# Fitting a helical minibinder to a Cannabis agglutinin domain

How does a binder grip a surface where greasy side chains lie among charges and exposed backbone? This site on an agglutinin domain-containing protein from Cannabis sativa posed that problem, with isoleucines and tyrosines to cover and polar neighbours that need partners once water is displaced.

Target sequence: MEAKTSDTILWKAILRMREDLQRGICRKICNGNSTSICKRRVYIIRVEDSSYLSLHVNDDDKKTYLQFGNPLPAKKEDAQFDFITVAGQENQIRIQSVAINKYWRLERNNNWILVDDDLAHTNDSLFTLKHKPSTNEKVFYCVGNDKYCKAYSIGSVQDCLNARATTVDDGVAVDVIDV

Starting 94-residue minibinder: DFLEELAFLSRHVKREQIRVLIKILEDILKEPSIKRAVEKLKKYIEKYRGGSKYERIVRFILNLILREGLKKDSFEGFKNVLREAIRFFKEILN

Here is the predicted structure of the unmutated complex.
């Protein structure tokens, strides 16, 4: 009896959350500003396995990477990112982690996309979403090194976002879903 | 959690996709074994590869259901995951 009542309360909470949640903040900001800066909060999901891109601190070097292969984290903010449009650049975004308020940044030596940038002032923190020619699948493009992002593994860094693909077709296909 | 993630993904599809999801899951529940049910569910998942925005989210939902179902240690447990999802979807449709 009580377990059934708990389940009903949970279902109502889930449905209420659906009705209350609408992240039209980006559209609202854009509509109110002629040189608009839009902010869009998203999850990023790999198409191949429906896994979430989330923060991963590598124990060996203490750097914060973006790792695929995980379900939705218990701490959801670890998989939540704000896409922030750049004024005057229609297709370019800076991407900020909700959990730690740091931006995505190209690490120049090995092309990892780290989450450690406080300033986000250079092309190393600029990204674009491109479409694969034959599908509606999206791939991140890194402006800093003119490469497409893929999932890459070497040593202790496994299944993490790296800007080394030379064509969009070699990039990792993702979908972006509003929080 | 399973129901929380299911609810999140469901906000991003239309009612027609919810109806399609119910039909898919009811079809899978007709299978006589977990092996057959999983094979059929995987076929549906592949069917939605590369589709429209809504179809891609249907694929994510089916993958979520498959992963949760495979955590169970019996065919009846697997089927209960599908039934739970159907019940949730029917609540969405009212």
């Amino acid at each position: 009896m009580e377990a059934k009542t708990s389940d009903t309360i949970l279902w109502k909470a889930i449905l209420r959350m659906r009705e209350d949640l609408q992240r039209g903040i980006c559209r609202k900001i854009c509509n109110g500003n002629s040189t608009s800066i839009c902010k869009r909060r998203v999850y990023i999901i790999r198409v191949e396995d429906s896994s979430y891109l989330s923060l991963h601190v590598n124990d060996d070097d203490k750097k914060t990477y973006l790792q695929f292969g995980n379900p939705l984290p218990a701490k959801k903010e670890d998989a939540q990112f704000d896409f922030i449009t750049v004024a005057g650049q229609e297709n370019q975004i800076r991407i900020q982690s909700v959990a730690i308020n740091k931006y995505w940044r190209l690490e120049r030596n090995n092309n990892w996309i780290l989450v450690d940038d406080d300033l986000a002032h250079t092309n190393d923190s600029l990204f674009t979403l491109k479409h694969k020619p034959s599908t509606n699948e999206k791939v991140f493009y890194c402006v800093g090194n003119d490469k497409y992002c893929k999932a890459y593994s070497i040593g202790s860094v496994q299944d993490c976002l790296n800007a080394r693909a030379t064509t969009v077709d070699d990039g990792v296909a993702v979908d972006v879903i509003d929080v | 959690d399973f129901l929380e993630e299911l609810a999140f993904l469901s906000r991003h599809v239309k009612r027609e996709q919810i109806r399609v999801l119910i039909k898919i899951l009811e079809d899978i529940l007709k299978e006589p074994s977990i092996k057959r049910a999983v094979e059929k569910l995987k076929k549906y998942i592949e069917k939605y590869r590369g589709g429209s925005k809504y179809e891609r989210i249907v694929r994510f939902i089916l993958n979520l259901i498959l992963r949760e179902g495979l955590k169970k240690d019996s065919f009846e447990g697997f089927k209960n995951v599908l039934r739970e999802a159907i019940r949730f979807f029917k609540e969405i449709l009212n």

Nothing was measured in a lab: every structure and effect here was computed. Each round mutated the best binder so far, called the parent, and was judged against it.

## Helix 4 and the target's loops

Round 1 put leucine in place of Ile57, which grazed the target's Ile177, and lysine in place of Arg59, which hydrogen-bonded to the target's Val47 backbone. The way I read the prediction, this was a large loss for binding. No reliable pose emerged, so neither conservative-looking swap could be singled out.

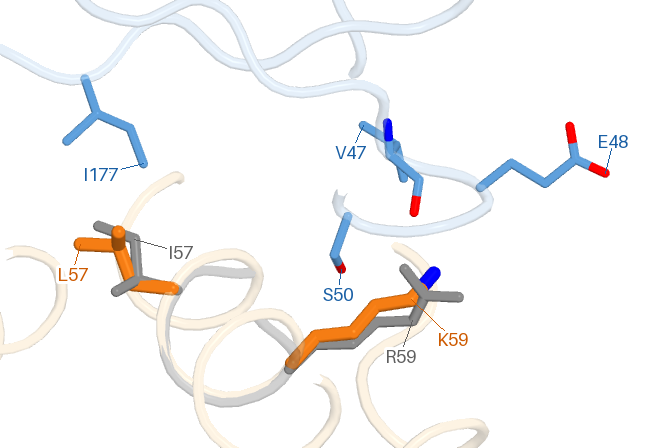
Lys59 and Leu57 overlaid on the parent's pose near target Val47 and Ile177, with old side chains gray, new ones orange and target residues blue. The close-ups each come from a single predicted structure, whose polar contacts are dashed; some don't hold up in repeat predictions, and the text doesn't count them.

Round 2 tried lysine in place of Arg56, which formed a salt bridge with the target's Asp175, and tyrosine in place of Arg67, which bonded to the target's Asp49 backbone. When these entered the parent, predicted binding was greatly weakened. The model could not place the binder confidently. Lysine keeps the charge, but perhaps arginine's broad, hydrogen-bonding tip mattered at one or both positions.

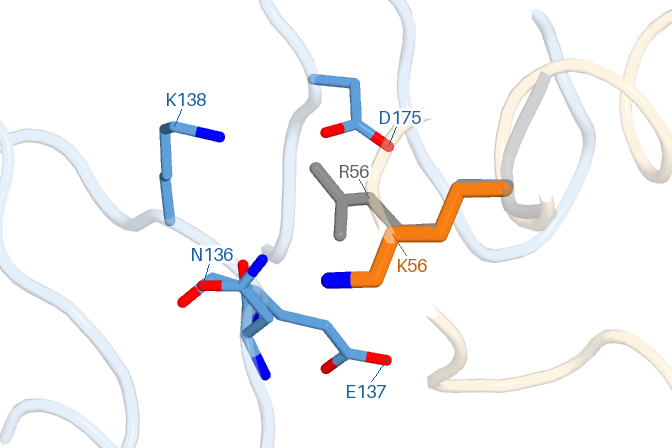
Lysine in place of Arg56, overlaid on the parent's pose near target Lys138 and Asp175.

Round 3 combined aspartate in place of that same Arg67 with phenylalanine in place of Ile92, which brushed the target's Leu15 and Arg18. The predicted call was sharply reduced binding. The pose was again uncertain. An acid near the target's Asp49 may have been repelled, though the bulkier phenylalanine could also have contributed.

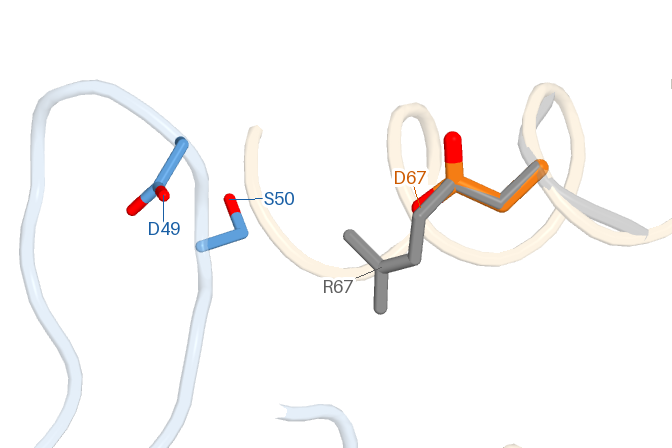
Aspartate in place of Arg67, overlaid on the parent's pose beside target Asp49 and Ser50.

Round 4 brought histidine in place of Phe60, which lay against the target's Ile45, Ser50, Asp175 and Ile177, and lysine in place of Phe88, which rested on the target's Trp11 and Ile14 from helix 5. With these, the binder was expected to bind far more tightly, and it became the parent. The pose shifted, and Lys88 had no lasting target contact. His60 still covered Ile45 but also hydrogen-bonded to Ser50 and Asp175. A polar ring plausibly suited this mixed patch, although neither mutation was tested alone.

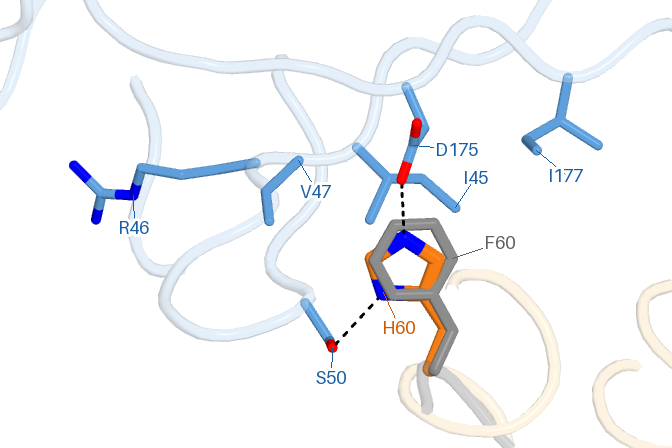
Histidine in place of Phe60, among target Ile45, Ser50, Asp175 and Ile177.

## Beside the target's Ile45 and Val47

Round 5 put alanine in place of Leu9, a helix 1 residue in faint contact with the target's Ile45 and Tyr52. Carrying it, the binder formed a far weaker predicted interaction than the parent. No dependable pose remained. Such light contacts hardly explain that; leucine may have supported the binder's own packing.

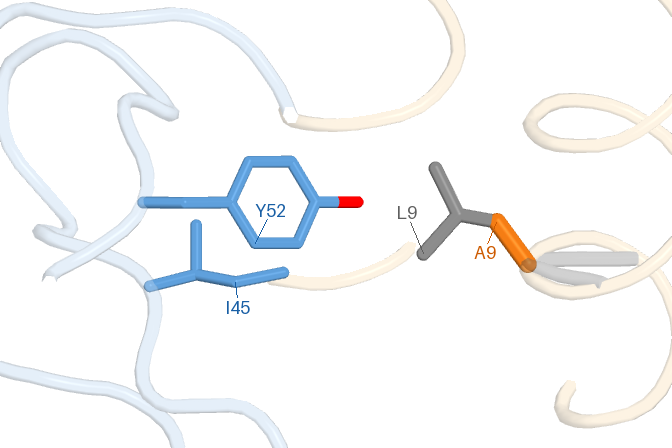
Alanine in place of Leu9, overlaid on the parent's pose near target Ile45 and Tyr52.

Round 6 tried methionine in place of Arg59, by then bonded to the backbone of the target's Val47 and Glu48. As I saw it, this was a predicted gain, and it was carried forward. In a shifted pose, Met59 packed against Val47, the binder's Arg49 took over those backbone bonds, and its Lys53 reached the target's Val176 backbone. Methionine apparently added a hydrophobic contact while another residue satisfied the loop.

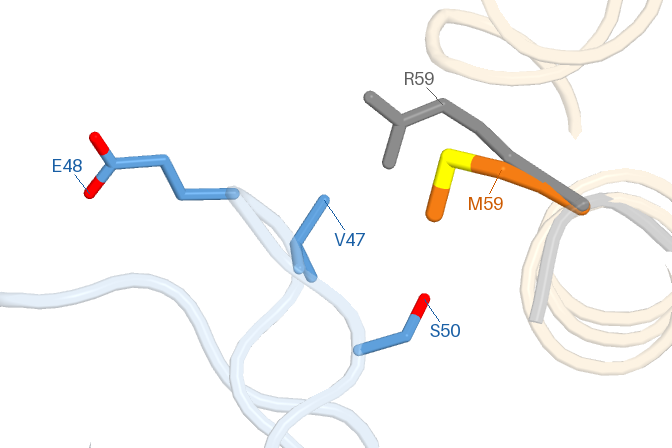
Methionine in place of Arg59, beside target Val47, Glu48 and Ser50.

Round 7 put proline in place of Met59, the new partner of the target's Val47. Once it was introduced, modelled binding weakened. Pro59 only skimmed the target's Ser50, the binder moved, and its Lys53 lost the backbone bond. Proline probably lacked the reach and may have strained helix 4.

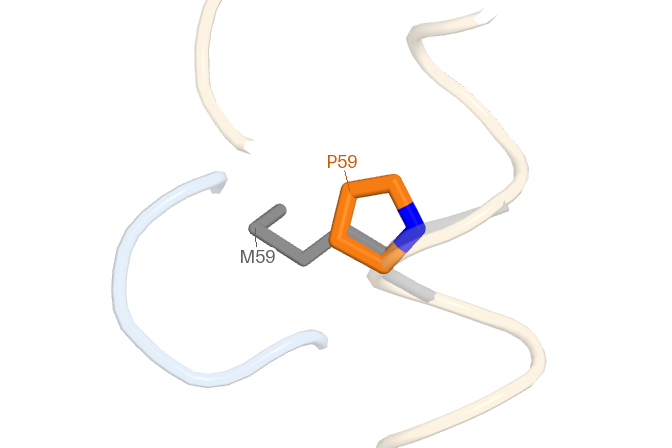
Proline in place of Met59, with the parent overlaid on the new pose and no target residue near enough to draw.

## Backbone partners and the Tyr52 edge

Round 8 paired methionine in place of Lys53, which bonded to the target's Val176 backbone near the positive Arg40 and Lys138, with tyrosine in place of Arg67, now bonded to the target's Ser50 backbone. The prediction was a steep drop in binding. No trustworthy pose was found. Losing backbone bonds may have outweighed any relief from charge repulsion.

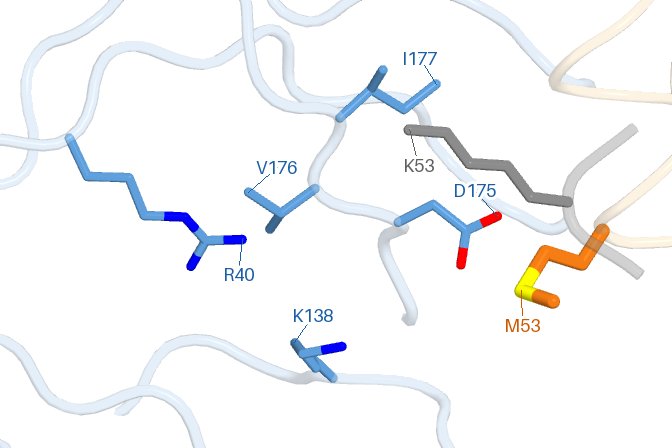
Methionine in place of Lys53, near target Arg40, Lys138 and Val176.

Round 9 tried lysine in place of Leu9, still lightly touching the target's Ile45 and Tyr52. The binder was expected to hold far less tightly. Lys9 hydrogen-bonded to Tyr52, but the binder's Arg49 and Lys53 each lost a bond to the target's backbone. Together with alanine, this suggested that the position needed hydrophobic bulk.

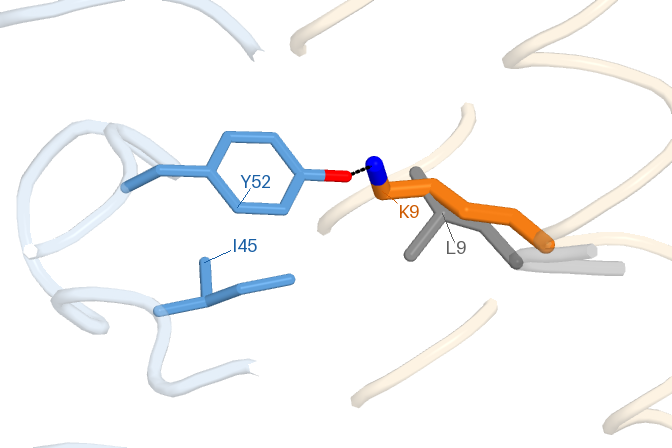
Lysine in place of Leu9, beside target Ile45 and Tyr52.

Round 10 used tyrosine in place of Lys53, the partner of the target's Val176, and serine in place of Asn63, which packed and hydrogen-bonded against the target's Ser50. This variant's computed interaction was weaker than the parent's. Tyr53 merely brushed the target's Glu19, Val176 and Ile177, while Ser63 kept the bond but lost the packing. Either loss could have been responsible.

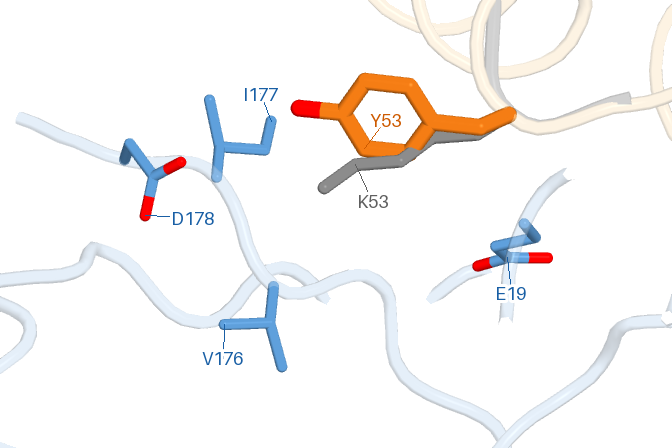
Tyrosine in place of Lys53 near target Glu19, Val176 and Ile177, with the parent overlaid on the new pose.

Round 11 put lysine in place of Arg49, which reached from helix 3 to the backbone of the target's Val47 and Glu48. To my eye, the prediction was a non-event, and the parent stayed. Lys49 lay against Glu48 without the backbone bonds, suggesting that they were dispensable when a long, positive side chain remained.

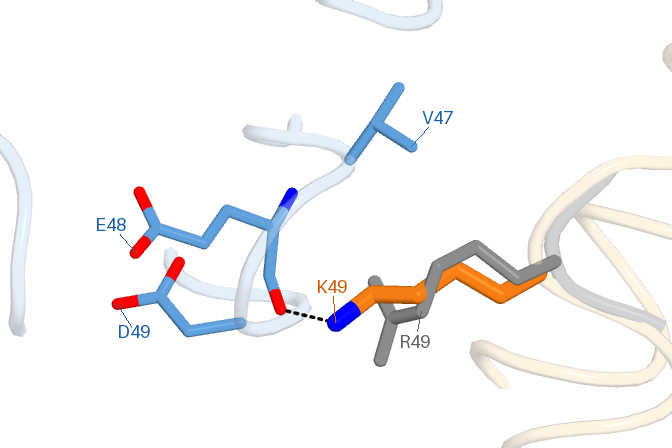
Lysine in place of Arg49, next to target Val47, Glu48 and Asp49.

## Helix 1 and the face of helix 4

Round 12 introduced valine in place of Glu4, salt-bridged to the target's Lys76, and aspartate in place of Glu5, which met the target's Tyr52 and Leu72. With both in the parent, predicted binding fell steeply. The pose shifted, Asp5 kept its partners, and Val4 only grazed Lys76. The missing salt bridge was the likelier cause, though it was not isolated.

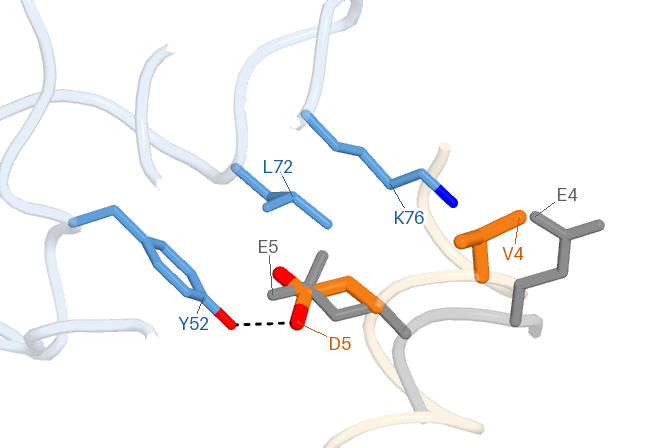
Valine in place of Glu4 and aspartate in place of Glu5, near target Tyr52, Leu72 and Lys76.

Round 13 put alanine in place of Arg56 and phenylalanine in place of His60. Both old residues bonded to the target's Asp175, and Arg56 also touched its Val47, Asn136 and Glu137. The computed verdict was much poorer binding. The binder could not be placed reliably, perhaps because neither replacement offered Asp175 a polar partner.

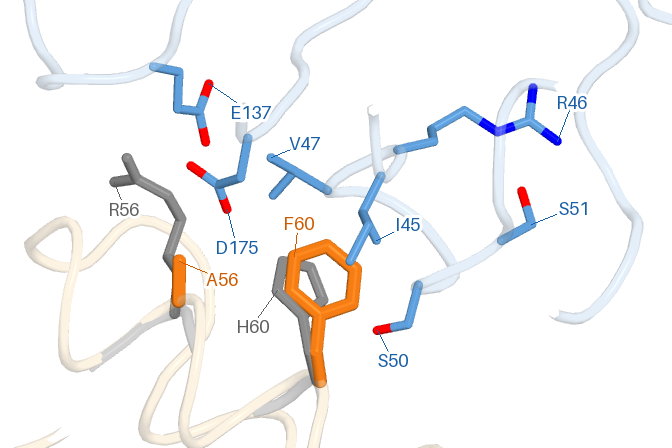
Ala56 and Phe60 overlaid on the parent's pose near target Ile45, Ser50, Glu137 and Asp175.

Round 14 tried tyrosine in place of Phe8, which nestled against the target's Tyr43, Ile177, Asp178 and Val179. The binder was predicted to bind less tightly. Tyr8 bonded to the backbone of Ile177 and Asp178, but the pose moved and the binder's Lys53 lost its backbone bond. Accommodating the hydroxyl seemingly cost more than it returned.

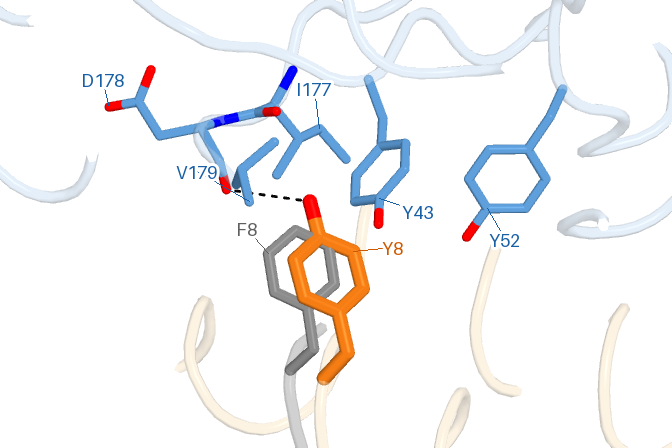
Tyrosine in place of Phe8, among target Tyr43, Ile177, Asp178 and Val179.

Round 15 put leucine in place of Met59, which rested on the target's Val47. The resulting interaction was modelled as weaker than the parent's. Leu59 scarcely reached Val47 or Ser50, and the binder's Lys53 again lost its bond. As with proline, hydrophobicity without methionine's flexible reach seemed insufficient.

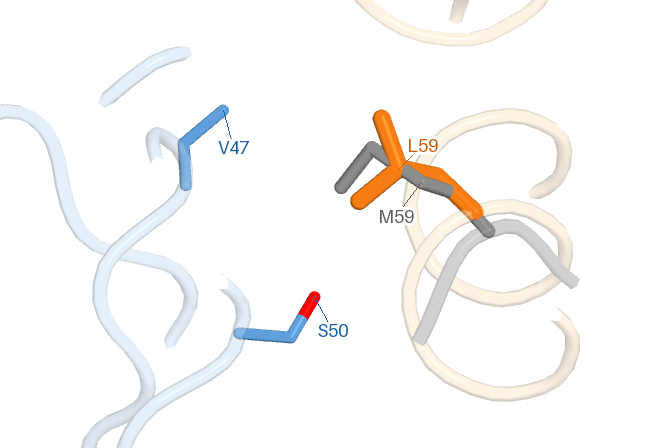
Leucine in place of Met59, near target Val47 and Ser50.

## What this target wants

The best design came from round 6 and carried Met59, His60 and Lys88. Its interface was modelled with confidence, and its predicted binding was far better than the start's.

Final sequence: DFLEELAFLSRHVKREQIRVLIKILEDILKEPSIKRAVEKLKKYIEKYRGGSKYERIVMHILNLILREGLKKDSFEGFKNVLREAIRKFKEILN

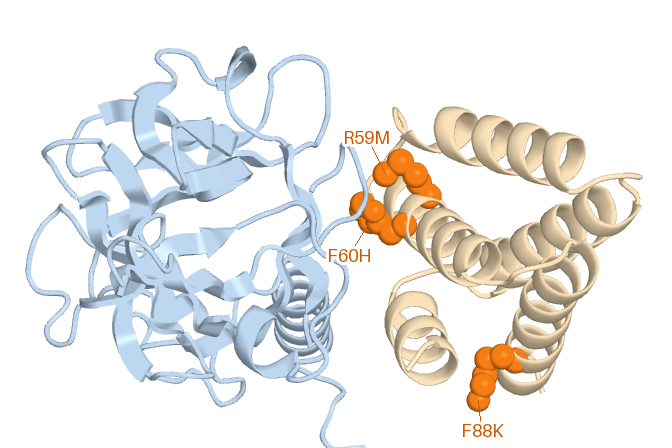
The final complex, with the target pale blue, the binder pale orange and side chains changed from the start as orange spheres.

On helix 4, the predictions favored Arg56 and a polar ring, His60, facing the target's Asp175, plus a long, flexible Met59 on its Val47. They also supported keeping Lys53 for the target's Val176 backbone and Asn63 and Arg67 for its Ser50, although these positions, like 56 and 60, were only mutated in pairs.

On helix 1, they favored a plain aromatic Phe8 against the target's Tyr43 and Ile177, a bulky hydrophobic Leu9, and the glutamates at 4 and 5 facing its Lys76 and Tyr52. Binder position 49 accepted either arginine or lysine.

The predictions argued against stripping Asp175 of partners, shortening the side chain at binder position 59, and adding polarity at positions 8 or 9, where new hydrogen bonds came with losses elsewhere.